# Designing a nanobody against an Oligoflexus DUF2288 protein

The target was a DUF2288 family protein from Oligoflexus, possibly just one domain of it.

Target sequence: MSQNPELELRPKLAAEVDIAPWSALVRHFAFGRVYVVRPPWDILDAALALHRDDKAAVQEAMTQKRLEQPHDEEVQAWVTTNANFDVLVISPFVLIQVQNDRQT

Starting nanobody, numbered sequentially along the chain: QVQLVESGGGLVQAGGSLRLSCAASGRISSTSIFGWFRQAPGKEREFVAVVFWSNGVTDYAHSVKGRFTISRDNAKNTVYLQMNSLKPEDTAVYYCAVAERSGGTFQFAYWGQGTQVTVSS

Predicted complex (target, then binder):
Amino acid sequence: MSQNPELELRPKLAAEVDIAPWSALVRHFAFGRVYVVRPPWDILDAALALHRDDKAAVQEAMTQKRLEQPHDEEVQAWVTTNANFDVLVISPFVLIQVQNDRQT
Amino acid sequence: QVQLVESGGGLVQAGGSLRLSCAASGRISSTSIFGWFRQAPGKEREFVAVVFWSNGVTDYAHSVKGRFTISRDNAKNTVYLQMNSLKPEDTAVYYCAVAERSGGTFQFAYWGQGTQVTVSS
């Protein structure tokens, strides 16, 4: 592990965030790999927790519904609109965040 | 609990067509999602197509879009995969699957036994 993870890791992860439409994500969704990041977390908060294997932070985020698989109704809407997302892959997870939910 | 039985696989020449069927038995939730997946020898299982049971919304893997069509018949509890313009690369065992939410996770939990599709050059 890096002894200075936030100084090295967070900028590296930020540089890997991309924008992708739902049509590029559906295959990952079909395999259960897509997780939605919800406020107050941003996508980098989730990525750091997963990268560090911080099981307690991840479990707490899932309990609080800040990190969860998409709900059926929102997936149906995203298929219809071909919505765009911030996307970051922390294998095997594909983290997405709806752009209205982005936190700075 | 849902049980799935695929049919319609077989041998076909490149450029040909096949129609796969997936008959579901048991209770199908209005929020169920049906999918087709395939696995070729020596490769990982890959996503092909999904259909939402409630409203018939569909989506596809890039490699099959425009050639394959997934559809459903709610009255018969059956999902279809119409495969046109088949290529040797489409050769695989094709699986039907149903996604259900289990313990807060969403994943394809019920799978059929698969049906072989072989496309000869």

Every structure and effect described here came from computation, and none from experiment.

## CDR2 and its neighbors

Let's begin with two mutations in the binder's CDR2, Val50 to Trp and Asp59 to Asn. Val50 had no steady contact, while Asp59 rested against the target's Val26. Compared with the starting sequence, our template, the pair was predicted to reduce affinity. The design could not be placed reliably, so we can't say whether the added bulk or the lost charge mattered.

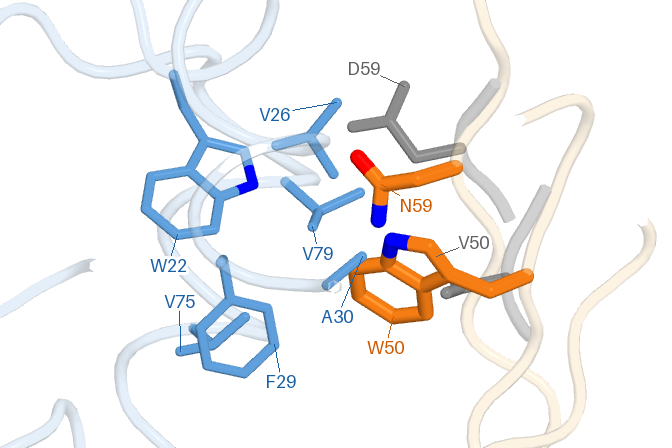
Val50 to Trp and Asp59 to Asn near the target's Trp22, Val26 and Phe29, with old side chains gray, new ones orange and target residues blue. Throughout, dashed lines are the polar contacts of just the one model drawn; the text follows the consensus of the predictions, so the two can differ.

Next came Thr31 to Asn in CDR1 and Ser54 to Tyr in CDR2. The old residues only grazed the target's Asp72 and Gln76, respectively. Against the template, the prediction was weaker binding. No dependable pose emerged, and such faint contacts offered little explanation.

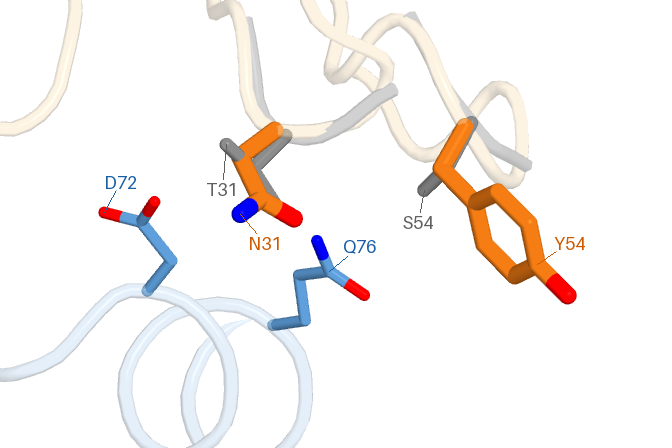
Thr31 to Asn and Ser54 to Tyr, overlaid on the earlier pose, with the target's Asp72 and Gln76.

## Around the target's Gln69, Asp72 and Val75

In CDR3, Arg101 to Tyr replaced a residue that formed a salt bridge with the target's Asp72. With this mutation, the nanobody became a weaker binder in the model. Its position was uncertain, but tyrosine carries no positive charge, so losing the bridge was a likely cause.

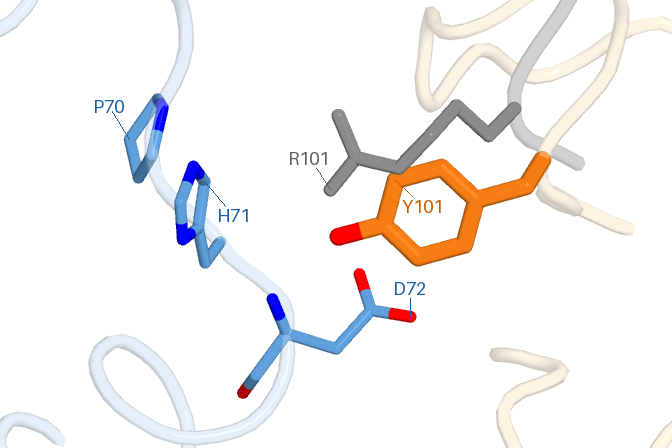
Arg101 to Tyr, overlaid on the earlier pose, with the target's Pro70, His71 and Asp72.

Phe52 to Ile changed a CDR2 ring that lay against the target's Val75 and Gln76. It was predicted to roughly preserve affinity, and the template stayed. The pose was unreliable, so this only hinted that the ring was dispensable.

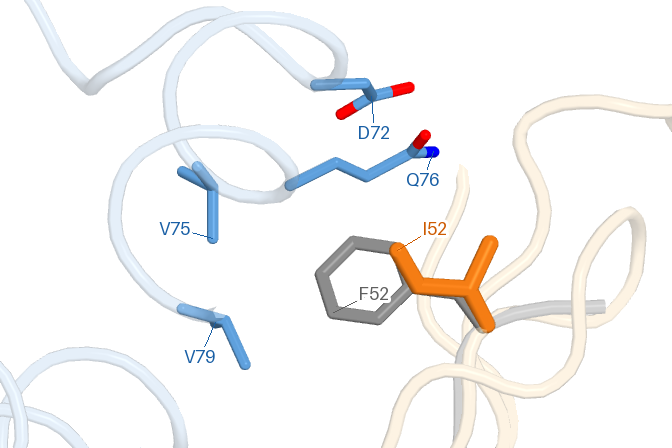
Phe52 to Ile, overlaid on the earlier pose, with the target's Asp72, Val75, Gln76 and Val79.

Then we had Phe106 to Met in CDR3. The phenylalanine touched the target's Phe29 and Gln69, and made a backbone hydrogen bond to Gln69. Predicted binding came out far stronger, and this design became the template.

Methionine kept the Phe29 contact and the hydrogen bond, and the whole binder shifted. Its Thr31 gained contact with the target's Asp72 and Gln76, and its Ile33 with Ala30. Meanwhile, its Phe47 left the target's Val26 and Ala30, and its Asp59 left Val26. A slimmer, flexible hydrophobic side chain probably let the nanobody seat itself better.

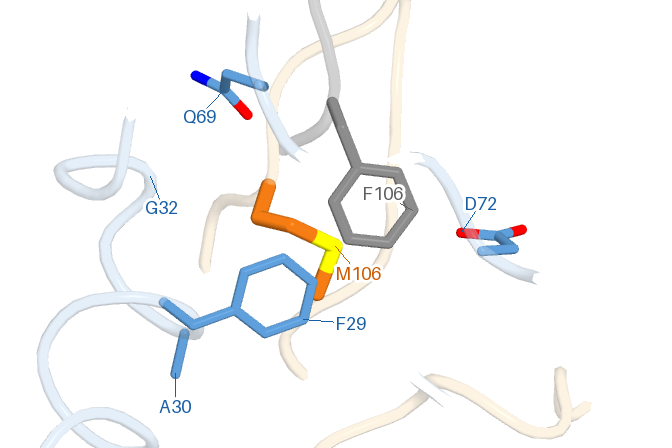
Phe106 to Met, with the target's Phe29, Ala30, Gly32, Gln69 and Asp72.

## The target's helix from Arg27 to Phe31

The next design combined Asp59 to Glu with Ala99 to Leu in CDR3. Asp59 now formed a salt bridge with the target's Arg27, and Ala99 sat against the target's Ala30. Once both were introduced, the nanobody was expected to be a far weaker binder. It had no trustworthy pose. Both mutations lengthened side chains already touching the target, so crowding was plausible, though we can't single out either.

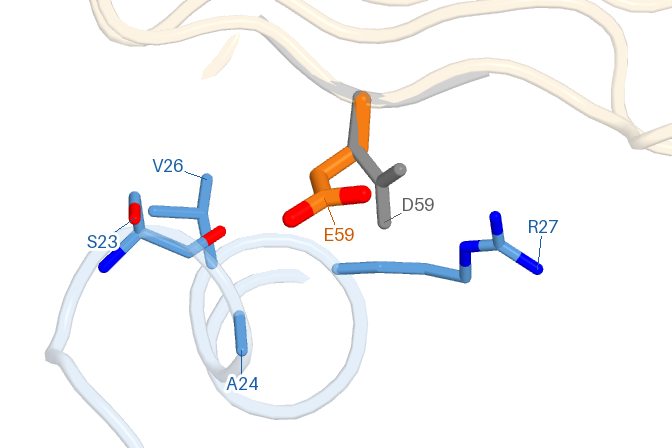
Asp59 to Glu, overlaid on the earlier pose, with the target's Ser23, Val26 and Arg27.

Phe108 to Asn altered a CDR3 residue lying against the target's Ala30 and Phe31. Compared with the template, it was predicted to reduce affinity sharply. The model could not settle on a pose. A small polar amide was presumably a poor substitute for a ring covering that hydrophobic patch.

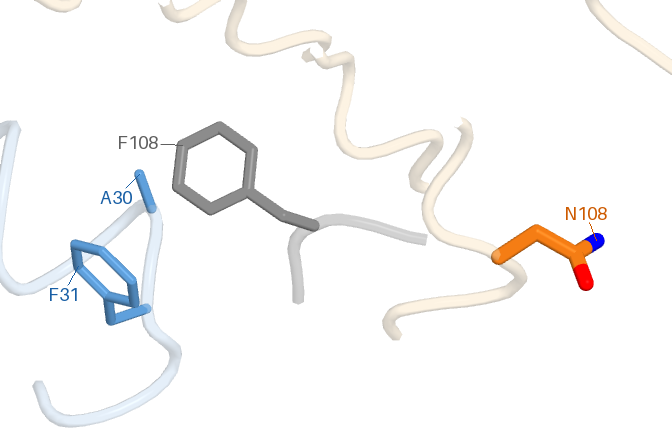
Phe108 to Asn, overlaid on the earlier pose, with the target's Ala30 and Phe31.

## Along the target's Gln69 to Val79

In CDR1, Ser30 to Gln changed a residue with a backbone hydrogen bond to the target's Gln76. Predicted binding was about equivalent, so we kept the template. Glutamine merely brushed Gln76, and the binder's Thr31 lost contact with that residue too. Apparently these interactions contributed little.

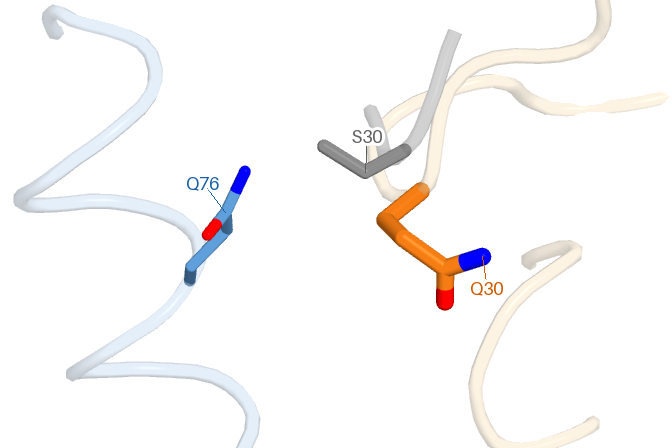
Ser30 to Gln, with the target's Gln76.

Now consider Asn55 to Asp in CDR2, together with Met106 to Phe. Asn55 touched the target's Val79, while Met106 held the target's Phe29 and Gln69. The nanobody became a much weaker binder in the prediction, and could not be placed with confidence. That fit the earlier preference for methionine, although a new charge beside a valine may also have cost something.

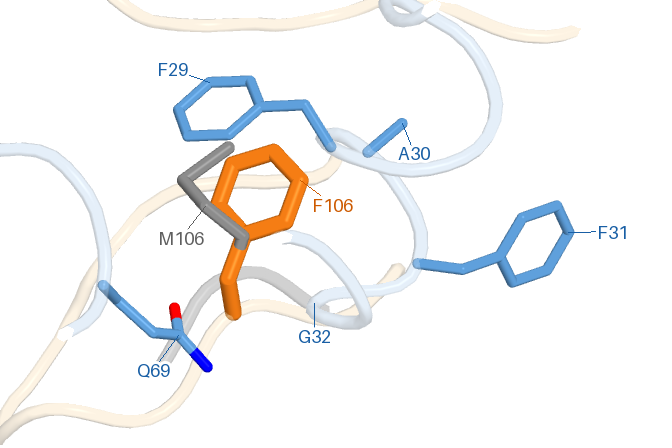
Met106 to Phe, overlaid on the earlier pose, with the target's Phe29, Ala30, Gly32 and Gln69.

With Arg101 to Gln, we returned to the arginine, which bridged to the target's Asp72 and hydrogen-bonded to the backbone of its Pro70. The mutation was predicted to reduce affinity. Glutamine kept the hydrogen bond, and the binder's Met106 gained contact with the target's Ala30, but the salt bridge was gone. Together with the tyrosine result, this suggested that the charge itself mattered.

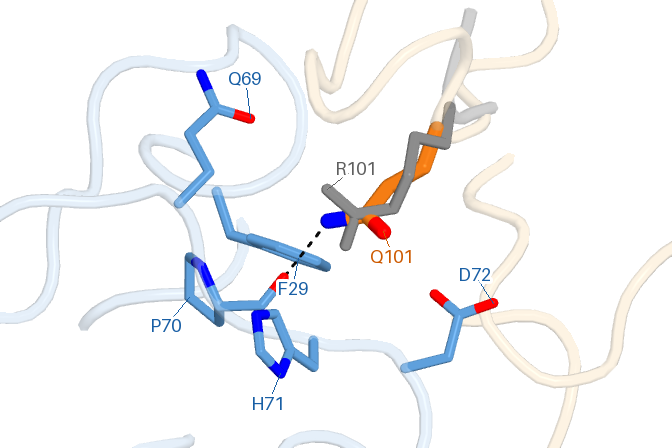
Arg101 to Gln, with the target's Gln69, Pro70, His71 and Asp72.

Thr31 to His replaced a residue that hydrogen-bonded to the target's Asp72 and touched both Asp72 and Gln76. Modelled binding was roughly equivalent, and the template stood. Histidine kept the Asp72 interactions while the pose moved. The binder's framework residues Phe37 and Phe47 gained contacts around the target's Val26 and Ala30, while its Ile33 left Ala30 and its Phe52 and Asn55 left Val79. The gains and losses seemed to cancel.

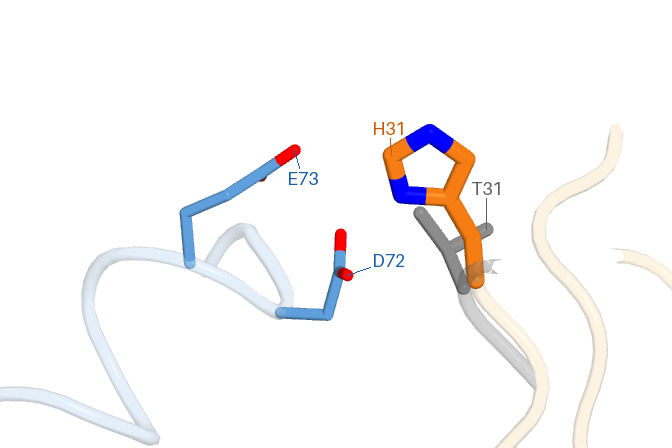
Thr31 to His, with the old binder overlaid on the new pose, beside the target's Asp72 and Glu73.

## The three loops and the target's two helices

Ile33 to Gly in CDR1 came paired with Phe52 to Thr. Ile33 covered the target's Val26, Phe29 and Ala30, and Phe52 spanned its Val26, Val75 and Val79. With both mutations, the nanobody was predicted to be a far weaker binder. No reliable pose remained. Shrinking both side chains probably stripped away too much hydrophobic surface, though their separate shares were unknown.

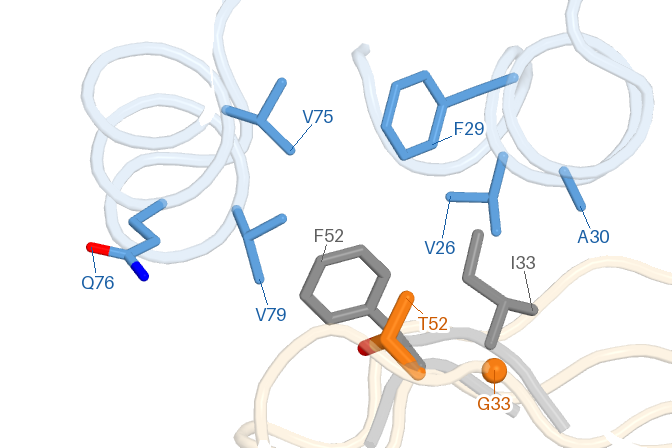
Ile33 to Gly and Phe52 to Thr, with the target's Val26, Phe29, Ala30, Val75 and Val79.

Next were Thr31 to Ile and Asn55 to Ala. In the template, Thr31 still engaged the target's Asp72 and Gln76, and Asn55 its Val79. The pair was predicted to enhance affinity, and this design became the template. Yet Ile31 had no steady contact in this model, Ala55 only skimmed the target's Gln76, and the binder's Asp59 lost some contact with the target's Arg27. The contacts didn't explain the gain, and neither mutation could be credited alone.

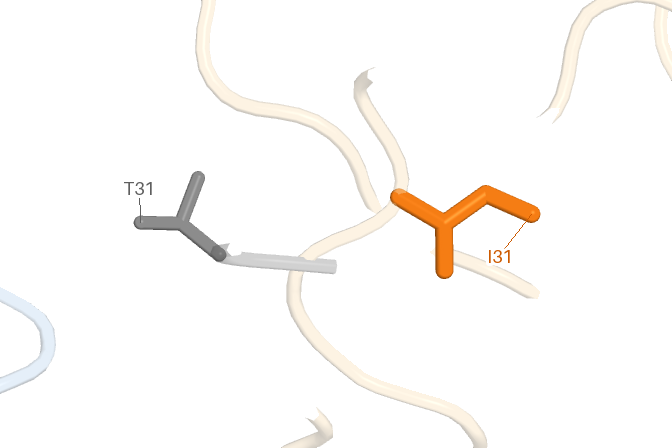
Thr31 to Ile, with the old binder overlaid on the new pose and no target residue near enough to draw.

Gln107 to Gly changed a CDR3 residue that had no lasting contact with the target. Against the template, predicted binding was weaker. Glycine made no steady contact either, but the pose shifted, and the binder's Arg101 lost its bonds to the target's Pro70 and Asp72. Glycine may have loosened the loop that held the arginine in place.

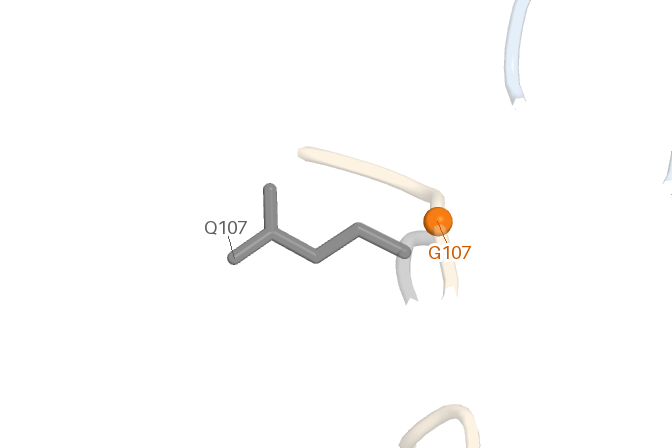
Gln107 to Gly, with no target residue near enough to draw.

Then came Phe52 to Met. By now the ring lay against the target's Phe29, Asp72, Val75 and Gln76. With methionine, the nanobody became a tighter binder in the model, and we carried it forward as the template. Met52 contacted the target's Val79 instead, and the binder's Val57 reached the target's Trp22 and Val26. Perhaps the flexible chain let CDR2 settle closer, a benefit not seen with the branched isoleucine on the starting template.

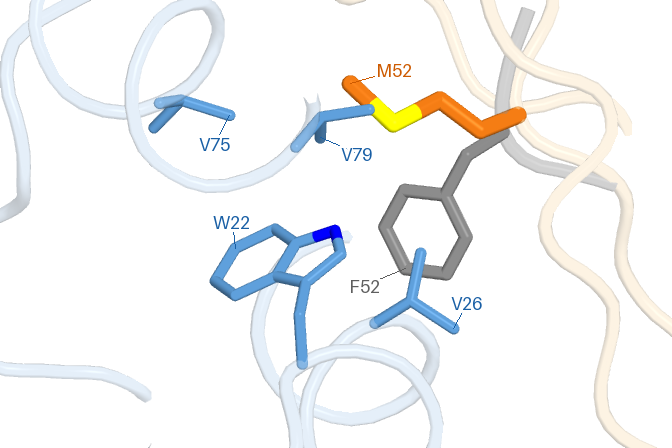
Phe52 to Met, with the old binder overlaid on the new pose, among the target's Trp22, Val26, Val75 and Val79.

Another design joined Ile33 to Val with Ser54 to Ile. Ile33 covered the target's Val26, Phe29 and Ala30, while Ser54 had no steady partner. The pair was predicted to leave affinity about the same, and the template stayed. Valine kept those contacts, Ile54 found no steady ones, and the binder's Met52 picked up the target's Trp22 and Val26. A slightly smaller aliphatic residue seemed sufficient at position 33.

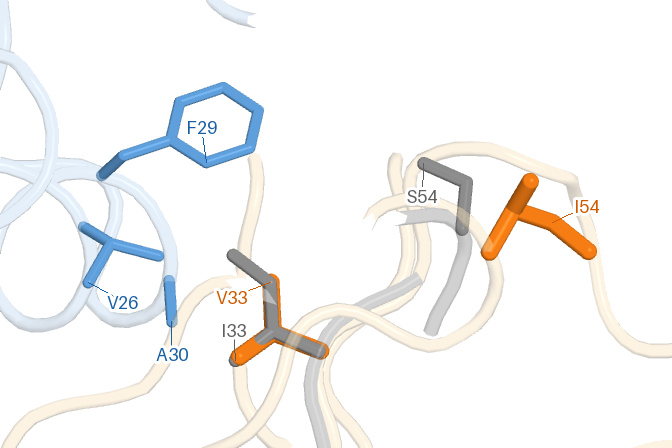
Ile33 to Val and Ser54 to Ile, with the target's Val26, Phe29 and Ala30.

We also had Ile31 to Pro with Ile33 to Phe. In the current template, Ile31 touched the target's Asp72 and Val75, and Ile33 held its usual patch. Predicted binding was far weaker. Pro31 kept only Asp72, while Phe33 kept the same partners as isoleucine. The binder's Phe47 and Met106 even gained contacts, with the target's Phe31 and Ala30. Proline may have distorted CDR1, or the ring may have been too bulky, but the contacts didn't settle it.

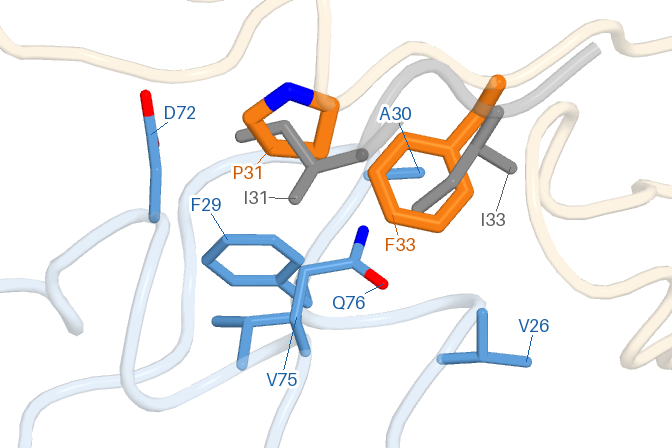
Ile31 to Pro and Ile33 to Phe, with the target's Val26, Phe29, Ala30, Asp72 and Val75.

## What this target wants

The best design carried Thr31 to Ile, Phe52 to Met, Asn55 to Ala and Phe106 to Met. Its interface was modelled with confidence, and it was predicted to bind far better than the starting nanobody.

Final sequence: QVQLVESGGGLVQAGGSLRLSCAASGRISSISIFGWFRQAPGKEREFVAVVMWSAGVTDYAHSVKGRFTISRDNAKNTVYLQMNSLKPEDTAVYYCAVAERSGGTMQFAYWGQGTQVTVSS

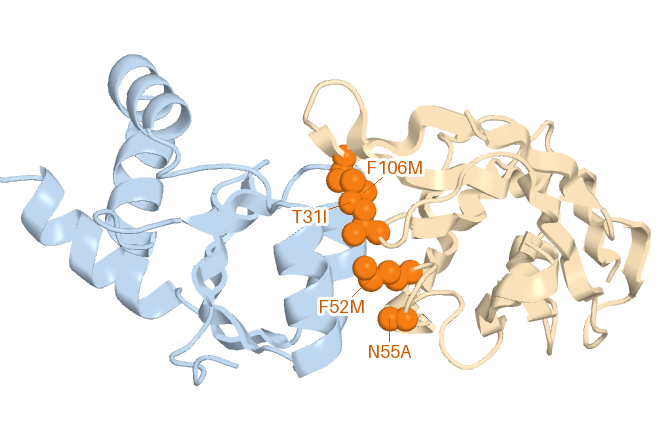
The final complex, with the target pale blue, the binder pale orange and the mutated side chains as orange spheres.

So what did the predictions favor? They favored hydrophobic cover for the target's Val26, Phe29, Ala30 and Phe31, supplied by the binder's Ile or Val at 33, Met at 106 and Phe at 108. Flexible methionine beat phenylalanine at 106, and also at 52, facing the target's Val79. They favored a positive charge at binder position 101, paired with the target's Asp72. The binder's Asp59 also bridged to the target's Arg27, though it was never tested alone. Binder positions 30 and 31 tolerated some variation.

The predictions argued against a neutral residue at 101, a small polar one at 108 and glycine at 107. They also disfavored shrinking 33 and 52 together, enlarging 59 and 99 together, and pairing proline at 31 with phenylalanine at 33.